# Reading the interface between a minibinder and BioC

The binder covers a largely helical surface near the C-terminal end of BioC, a malonyl-CoA O-methyltransferase from Clostridia. Aromatic and aliphatic side chains lie there among charged and polar ones. All structures and binding effects described here are computed, not measured.

Target sequence: MNRHPGGEEQTIHLLKRIELKKGMKALDLGAGEGETVRIMKAFGLNVQGVDLAPRSSEVQRGDFLDLQYAADSMDLCISQCAFFVSRDQKKAVSECWRVLKKGGFLLLSDLDPGNLLEIVKETGFTILCQEDQTALWREYYLDAIWNDSFCCEDHKLLQKEYKGRKIGYIMIVGRKE

Starting binder sequence: MSDELFFEIVDAYVSGDRKRLLELAIQLMREEGFPEESIKQLEAAFAQGASIPRKYRELKEAQ

The predicted pose of the binder on its target:
């Protein structure tokens, strides 16, 4: 899935949670068609998109569960609606921690089975802000149903989880101290 | 929208329960203030075997 709740407006909202500096080295994890990569370039960032199935020349093939970047090499990692589908949010967050420099930022929005914030905290991030975006995600999800464009794989995951009403959507901004 | 209504819509869509999905779509249309004519068009689409999601989207876009 190359799209996420709230589209471009939400991407900008997430980026504006921190003070962006020209030349910051950034990763967009789950970059798809490169929409977020292009937005970040417009902010002056030195950005690389990573996706298992890239759909743009601006995005490199890669697995955010096993990033091919050195520890302490990045200023910023951003990911939107991608880590849950990998089925290992903990490993994804852990790889972000590894590649981020001290003082680097994690800008994350994703499906939350109830423990995503704790995963981010336990990995070592200081939480700068968090927002419950479950309503925004429900609108996005229902729109997919009404357009008959529902993603089968995302659906299987939700079908298994949503009966317990554990699944929400959360925005988290963390800093590696 | 309530958590219950959200899950009911997802369940109806996934299970292919066309009648239940129609009932839920009508509930949403009334909450959103759609005219009764739009609801009748959705009911007619259901009776003709047409896609409820697709017809609901068409009516919402015309709103």

The binder has 63 residues, so every higher residue number belongs to the target. At the start, binder helix 1 lays F6, F7, I9, V10, Y13 and V14 along target residues between W137 and Y162. Binder helix 4 gathers P53, Y56 and R57 around the target's W146. Each variant is made from the best design so far, called the template, and is compared with it.

## Helices 4 and 1 around target residues 143 to 150

What does R57→Q do in binder helix 4? Computed binding stays about the same, and the template keeps R57. The arginine forms a salt bridge with target D143, hydrogen bonds to N147 and rests against W146 and N147. Glutamine, shorter and neutral, retains only the W146 contact, which suggests that these polar links add little net benefit.

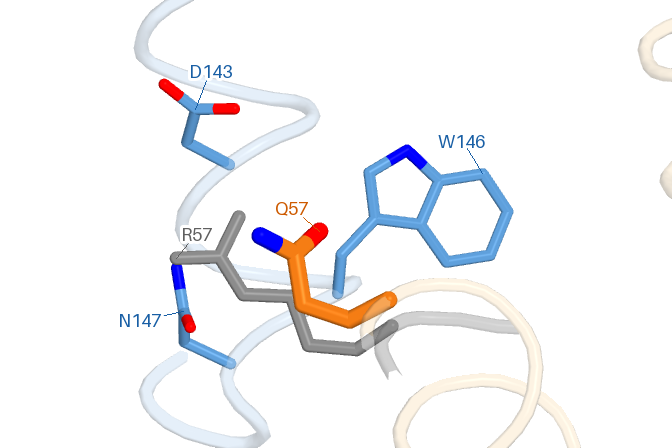
R57→Q beside target D143, W146 and N147, with the old side chain in gray, the new one in orange and target residues in blue. Only one of the repeated predictions is pictured each time, with dashes for its possible hydrogen bonds; the text follows the consensus of the predictions, so the two can differ.

How does the binder fare with Y13→A in helix 1 and Y56→S in helix 4? Predicted affinity decreases, and neither substitution is kept. In the template, Y13 lies against target I145 and F150 and hydrogen bonds to D148, while Y56 meets W146. The variant cannot be placed reliably on the target, so its contacts are unknown. Losing the rings probably removes useful nonpolar surface, but their effects cannot be separated.

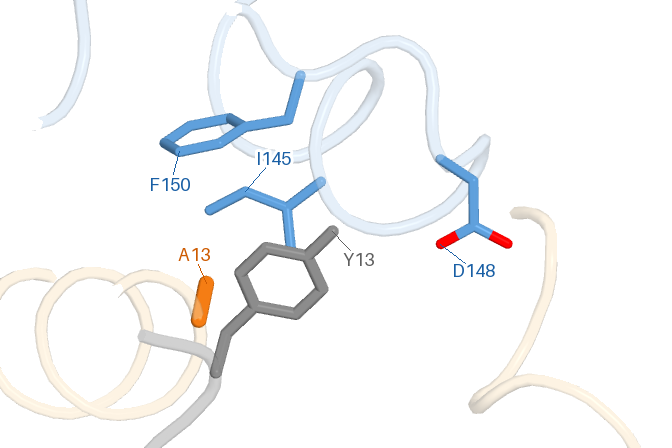
Y13→A with target I145, D148 and F150.

## Position 7 and the face of helix 4

What follows from F7→W in helix 1? Computed binding goes up, and W7 enters the template. Phenylalanine rests on target Y162, whereas tryptophan only grazes I167 in this model. The larger ring offers more surface for burial, but the modelled contacts do not explain the gain.

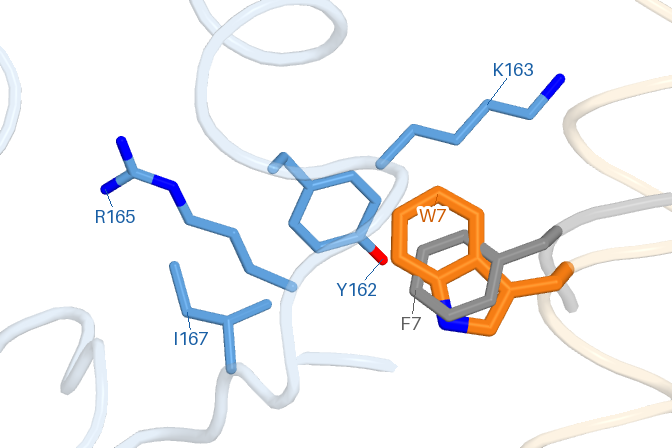
F7→W near target Y162, K163, R165 and I167.

What happens when W7→Q is paired with P53→Y in helix 4? The pair lowers predicted affinity and is dropped. Q7 trades the faint I167 contact for an equally faint one with Y162, and Y53 keeps proline's contact with W146 while reaching D148. Elsewhere, binder D3 gains a salt bridge to K166 but no longer packs against R138, and Y13 and A25 pick up H155 and W146, respectively. Either substitution could cause the decline, which the added contacts do not prevent.

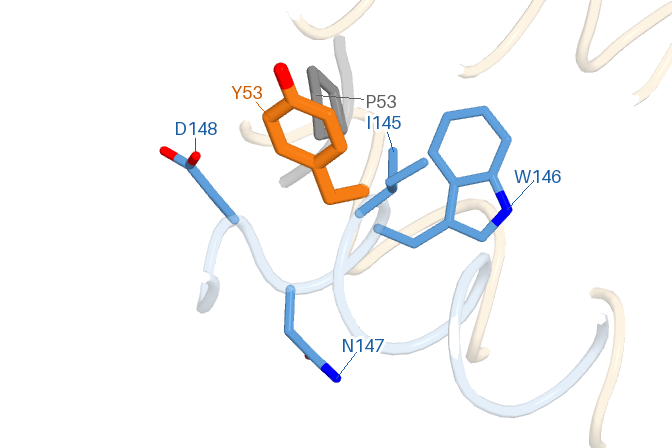
P53→Y with target I145, W146, N147 and D148.

How does helix 4 respond to Y56→Q? Computed binding goes down, so Y56 stays. Both side chains touch target W146, and the contacts alone do not distinguish them. A plausible reason is that a broad aromatic ring suits the tryptophan surface better than a flexible, polar amide does.

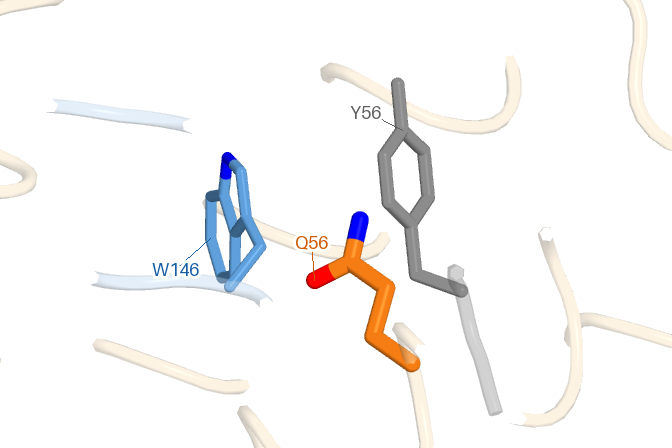
Y56→Q next to target W146.

## The middle of helix 1 and neighbouring helix 2

What is the effect of V10→P, within helix 1? Predicted affinity increases greatly, and P10 is carried forward. In the template, valine contacts target Y141, I145 and H155. Proline keeps I145 and H155, leaves Y141 and adds L142 and F150. Binder M1 now meets R138, W7 meets Q159 and P53 meets I145, while D3 loses its packing against R138 and F6 loses L142.

Proline usually strains a helix because it lacks a backbone amide hydrogen. Here the widespread changes suggest that its compact ring, or its effect on the backbone, seats the binder better on this nonpolar patch.

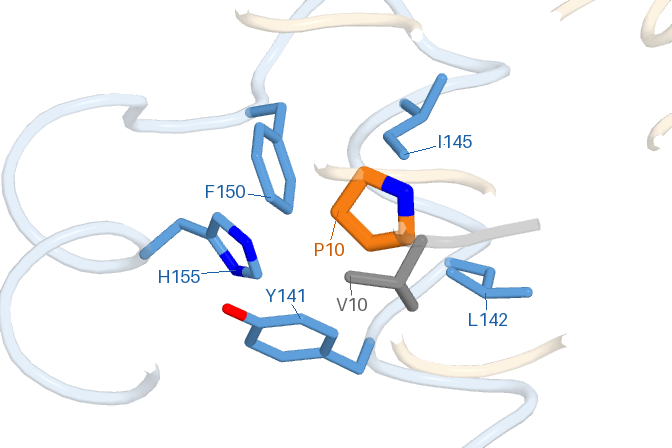
V10→P among target Y141, L142, I145, F150 and H155.

Does A25→S in helix 2 change anything? Computed binding is essentially level, and the template is unchanged. Alanine has no steady target contact, while serine touches W146 and hydrogen bonds to it. Binder W7 gains I167, I9 exchanges W146 for I145, P10 exchanges L142 for Y141, and D11 loses a salt bridge with K163. The gains and losses may simply cancel.

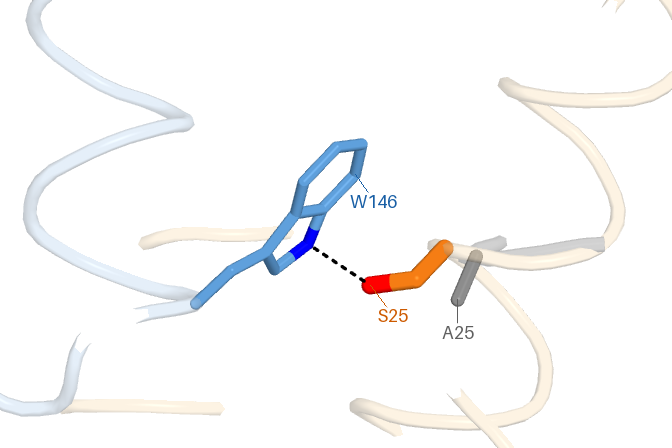
A25→S beside target W146.

## Positions 6 and 7 in helix 1

What comes of adding a hydroxyl through F6→Y? Predicted affinity decreases, and F6 is retained. Both rings sit against target W137, R138 and Y141. Tyrosine adds a hydrogen bond to W137, and binder P10 gains contact with Y141. Taking the hydroxyl out of water, or making room for it, may cost more than the new bond returns.

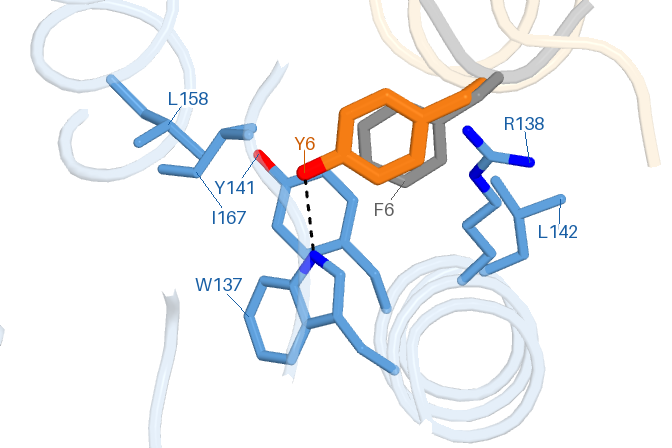
F6→Y with target W137, R138, Y141, L142, L158 and I167.

How does a positive charge fare in W7→K? Computed binding falls, leaving the template as it is. With P10 present, W7 nestles against target H155, L158, Q159, Y162 and K163. Lysine finds no steady contact, and the salt bridge from binder D11 to K163 disappears. Binder D3 pairs with K166 and F6 regains L142, but these apparently cannot replace the broad packing of the indole ring.

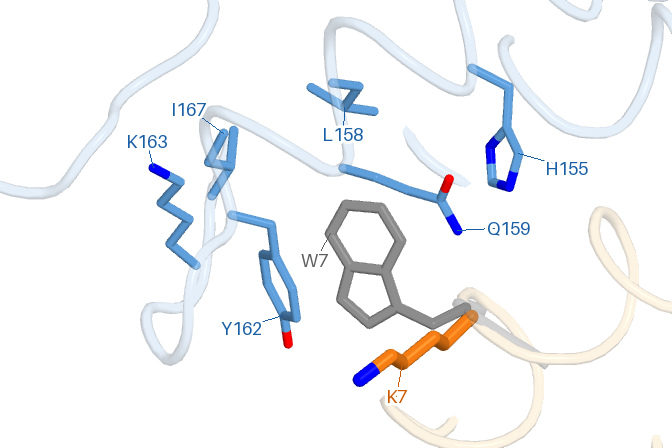
W7→K near target H155, L158, Q159, Y162, K163 and I167.

What about the nonpolar substitution W7→M? Predicted affinity again decreases, and W7 stays. Methionine merely brushes Q159, giving up the rest of tryptophan's patch. As with lysine, D11 loses K163 while D3 gains K166 and F6 gains L142. Hydrophobic character alone seems insufficient here.

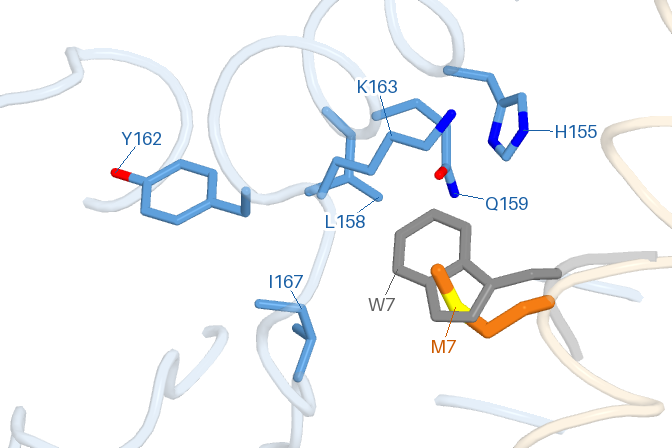
W7→M near target H155, L158, Q159, Y162, K163 and I167.

## Along the contact face of helix 1

What results from combining F6→I and Y13→L? Computed binding goes down sharply, and both are discarded. The template's F6 lies against target W137, R138 and Y141, and its Y13 against I145 and F150. No dependable bound arrangement emerges for the variant. Branched aliphatic side chains may fill these sites poorly compared with flat rings, although the loss cannot be assigned to either position.

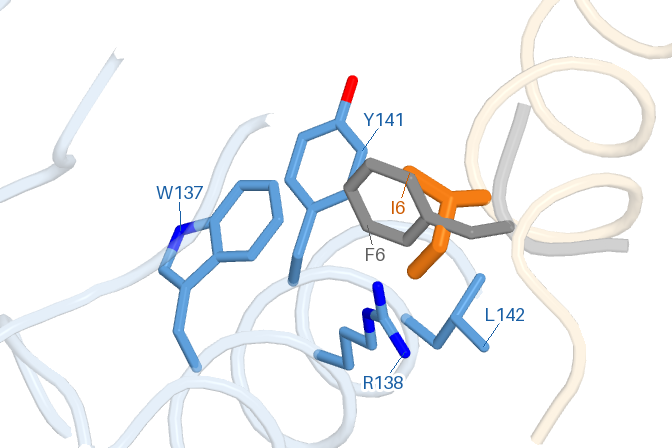
F6→I with target W137, R138, Y141 and L142.

How does F6→M perform by itself? It lowers predicted affinity and is not kept. Methionine reaches the same target residues as phenylalanine, W137, R138 and Y141, and binder P10 adds Y141. Taken with the tyrosine variant, this suggests that the site prefers a rigid aromatic ring with no polar tip.

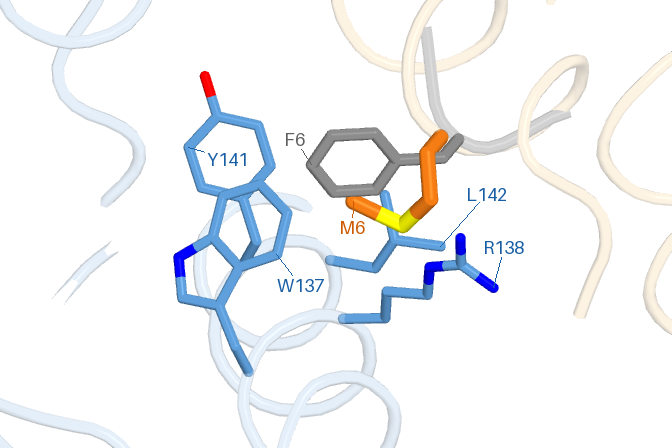
F6→M with target W137, R138, Y141 and L142.

What happens when the reversal P10→V accompanies I52→V in helix 4? Predicted affinity decreases steeply, so P10 and I52 remain. V10 touches target Y141 and H155 but lacks proline's contacts with L142, I145 and F150. Binder W7 loses Q159 and K163, and M1 loses R138. In return, D3 and F6 recover their earlier packing and R54 forms a salt bridge with D148.

Position 52 has no steady target contact in either form. The earlier V10→P variant makes the reversal the likelier cause, though an effect of V52 on the binder's fold cannot be excluded.

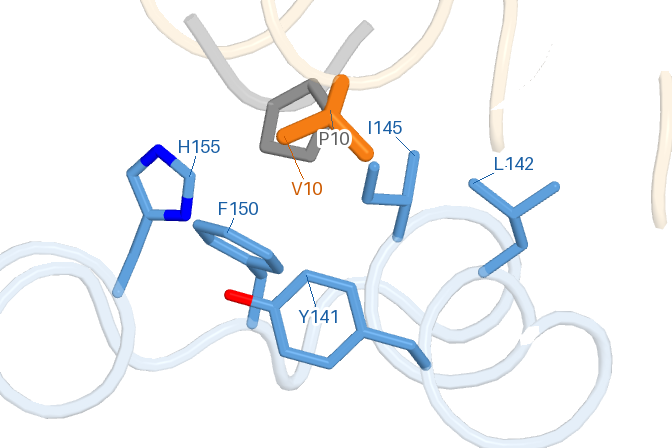
P10→V among target Y141, L142, I145, F150 and H155.

## The rings at positions 7 and 56

Where do W7→L and Y56→V together take the design? Computed binding goes far down, and the template stands. Leucine holds none of tryptophan's contacts steadily. V56 still touches target W146, as binder L28 and K60 now do, but K60 loses its salt bridges to E139 and D143, and D11 loses its bridge to K163. Smaller side chains may therefore disturb nearby charge pairs as well as packing, with each substitution's share unknown.

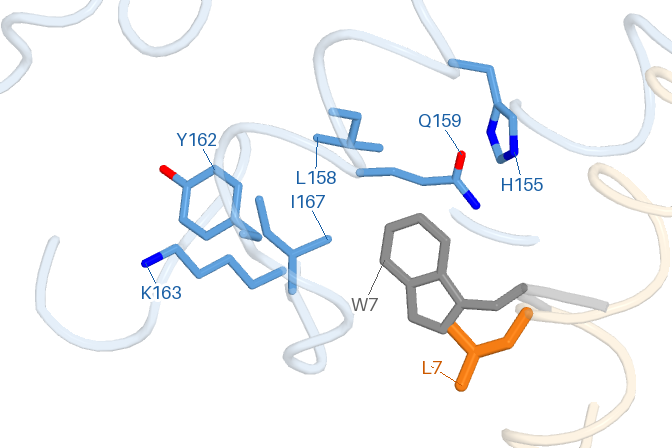
W7→L near target H155, L158, Q159, Y162, K163 and I167.

What does W7→F, a return to the starting residue, do in this template? Predicted affinity decreases, and tryptophan is retained. Phenylalanine only skims target Q159 and R165 instead of covering the patch from H155 to K163, and the D11 salt bridge is lost again. This agrees with the earlier F7→W result and suggests that the size and shape of the indole matter beyond its being aromatic.

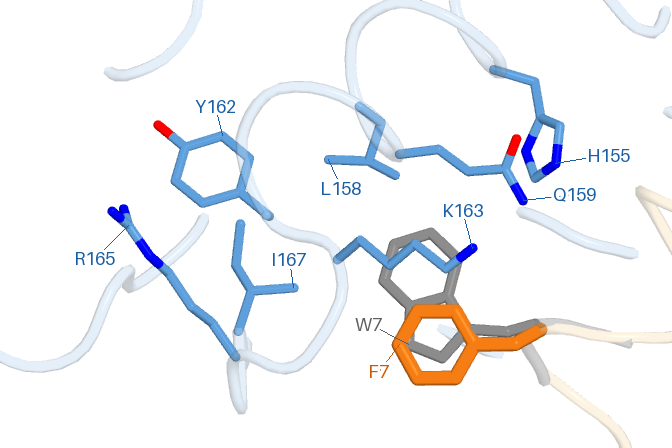
W7→F near target H155, L158, Q159, Y162, K163, R165 and I167.

And if Y56→F removes a hydroxyl from helix 4? Computed binding holds roughly steady, and the template keeps Y56. Either ring leans on target W146. Since glutamine here lowers predicted affinity and phenylalanine does not, the ring appears to be the useful part.

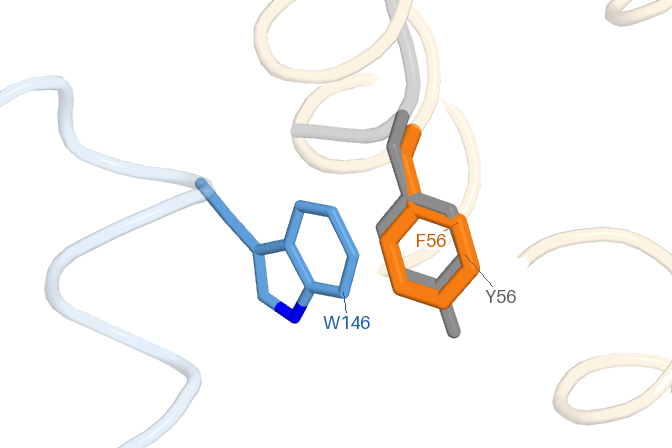
Y56→F next to target W146.

## The margins of the interface and beyond

What is the outcome of S15→A in helix 1 with I39→A in helix 3? Predicted affinity increases, and both join the template. Neither position contacts the target steadily before or after, though binder P10 gains Y141. Alanine favors helices, and altered packing within the binder might adjust its fit. The contacts leave the cause unclear, and neither substitution can be credited alone.

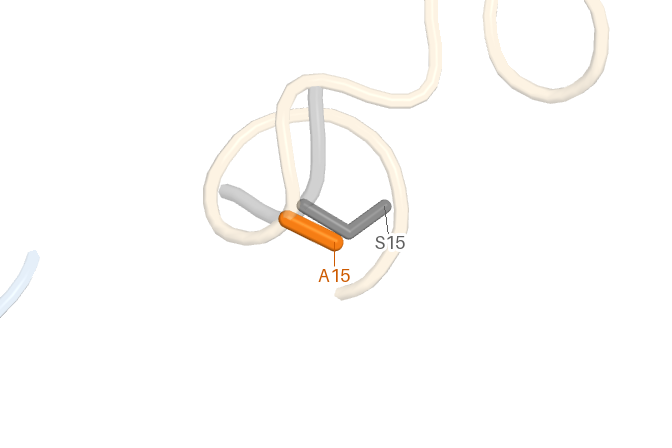
S15→A, with no target residue near enough to be drawn.

How does A25→S in helix 2 behave alongside the loop substitution A50→G? Computed binding goes up, and both are kept. S25 lightly touches target W146, where alanine has no steady contact, and position 50 makes none in either form. Glycine might ease the loop's geometry, but the contacts explain little. A25→S alone makes no clear difference on an earlier template, so the gain could reflect G50, the pairing or the changed template.

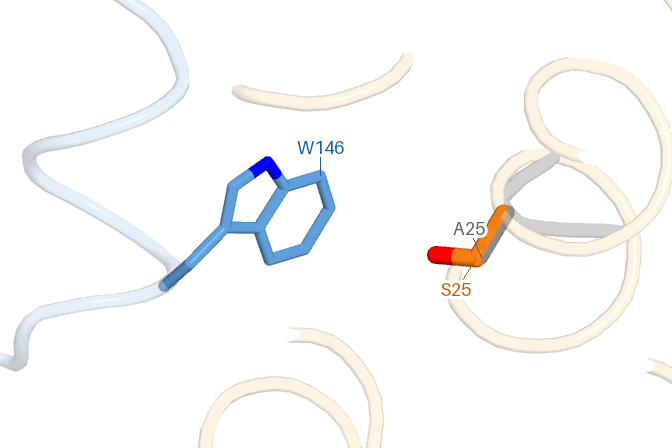
A25→S shown with target W146.

## The whole interface

This last variant is the best overall, with predicted affinity far above that of the starting binder. It carries F7→W, V10→P, S15→A, A25→S, I39→A and A50→G.

Final binder sequence: MSDELFWEIPDAYVAGDRKRLLELSIQLMREEGFPEESAKQLEAAFAQGGSIPRKYRELKEAQ

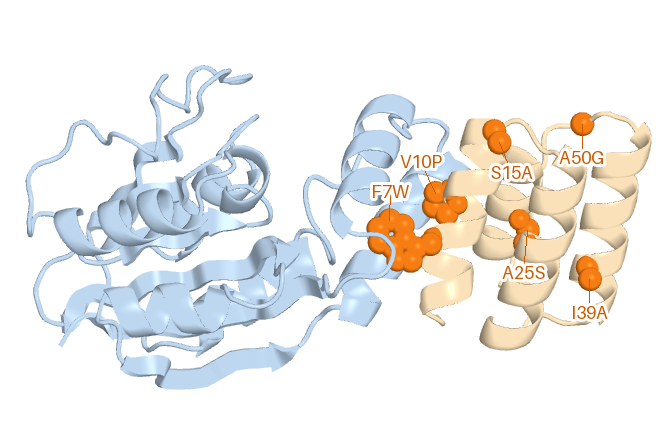
The final complex, with the target in pale blue, the binder in pale orange and side chains that differ from the start as orange spheres.

On binder helix 1, the predictions favor phenylalanine at position 6 against target W137, R138 and Y141, tryptophan at 7 across the patch from H155 to K163, and proline at 10 among Y141, L142, I145, F150 and H155. Y13 extends this face over I145, F150 and C152, although it is only ever replaced alongside another residue. On helix 4, they favor tyrosine or phenylalanine at 56 against W146, flanked by P53 and R57.

Salt bridges surround this packing, joining binder D3 to R138, E8 and D11 to K163, and K60 to E139 and D143. Their individual value is untested, and the charge at 57 appears dispensable. Small residues at 15 and 39, and at 25 and 50, are favored as pairs.

The predictions argue against smaller or more flexible side chains at 7, tyrosine or methionine at 6, valine at 10 and loss of the ring at 56. Overall, computed binding to this surface responds more to well-fitted rings than to extra hydrogen bonds.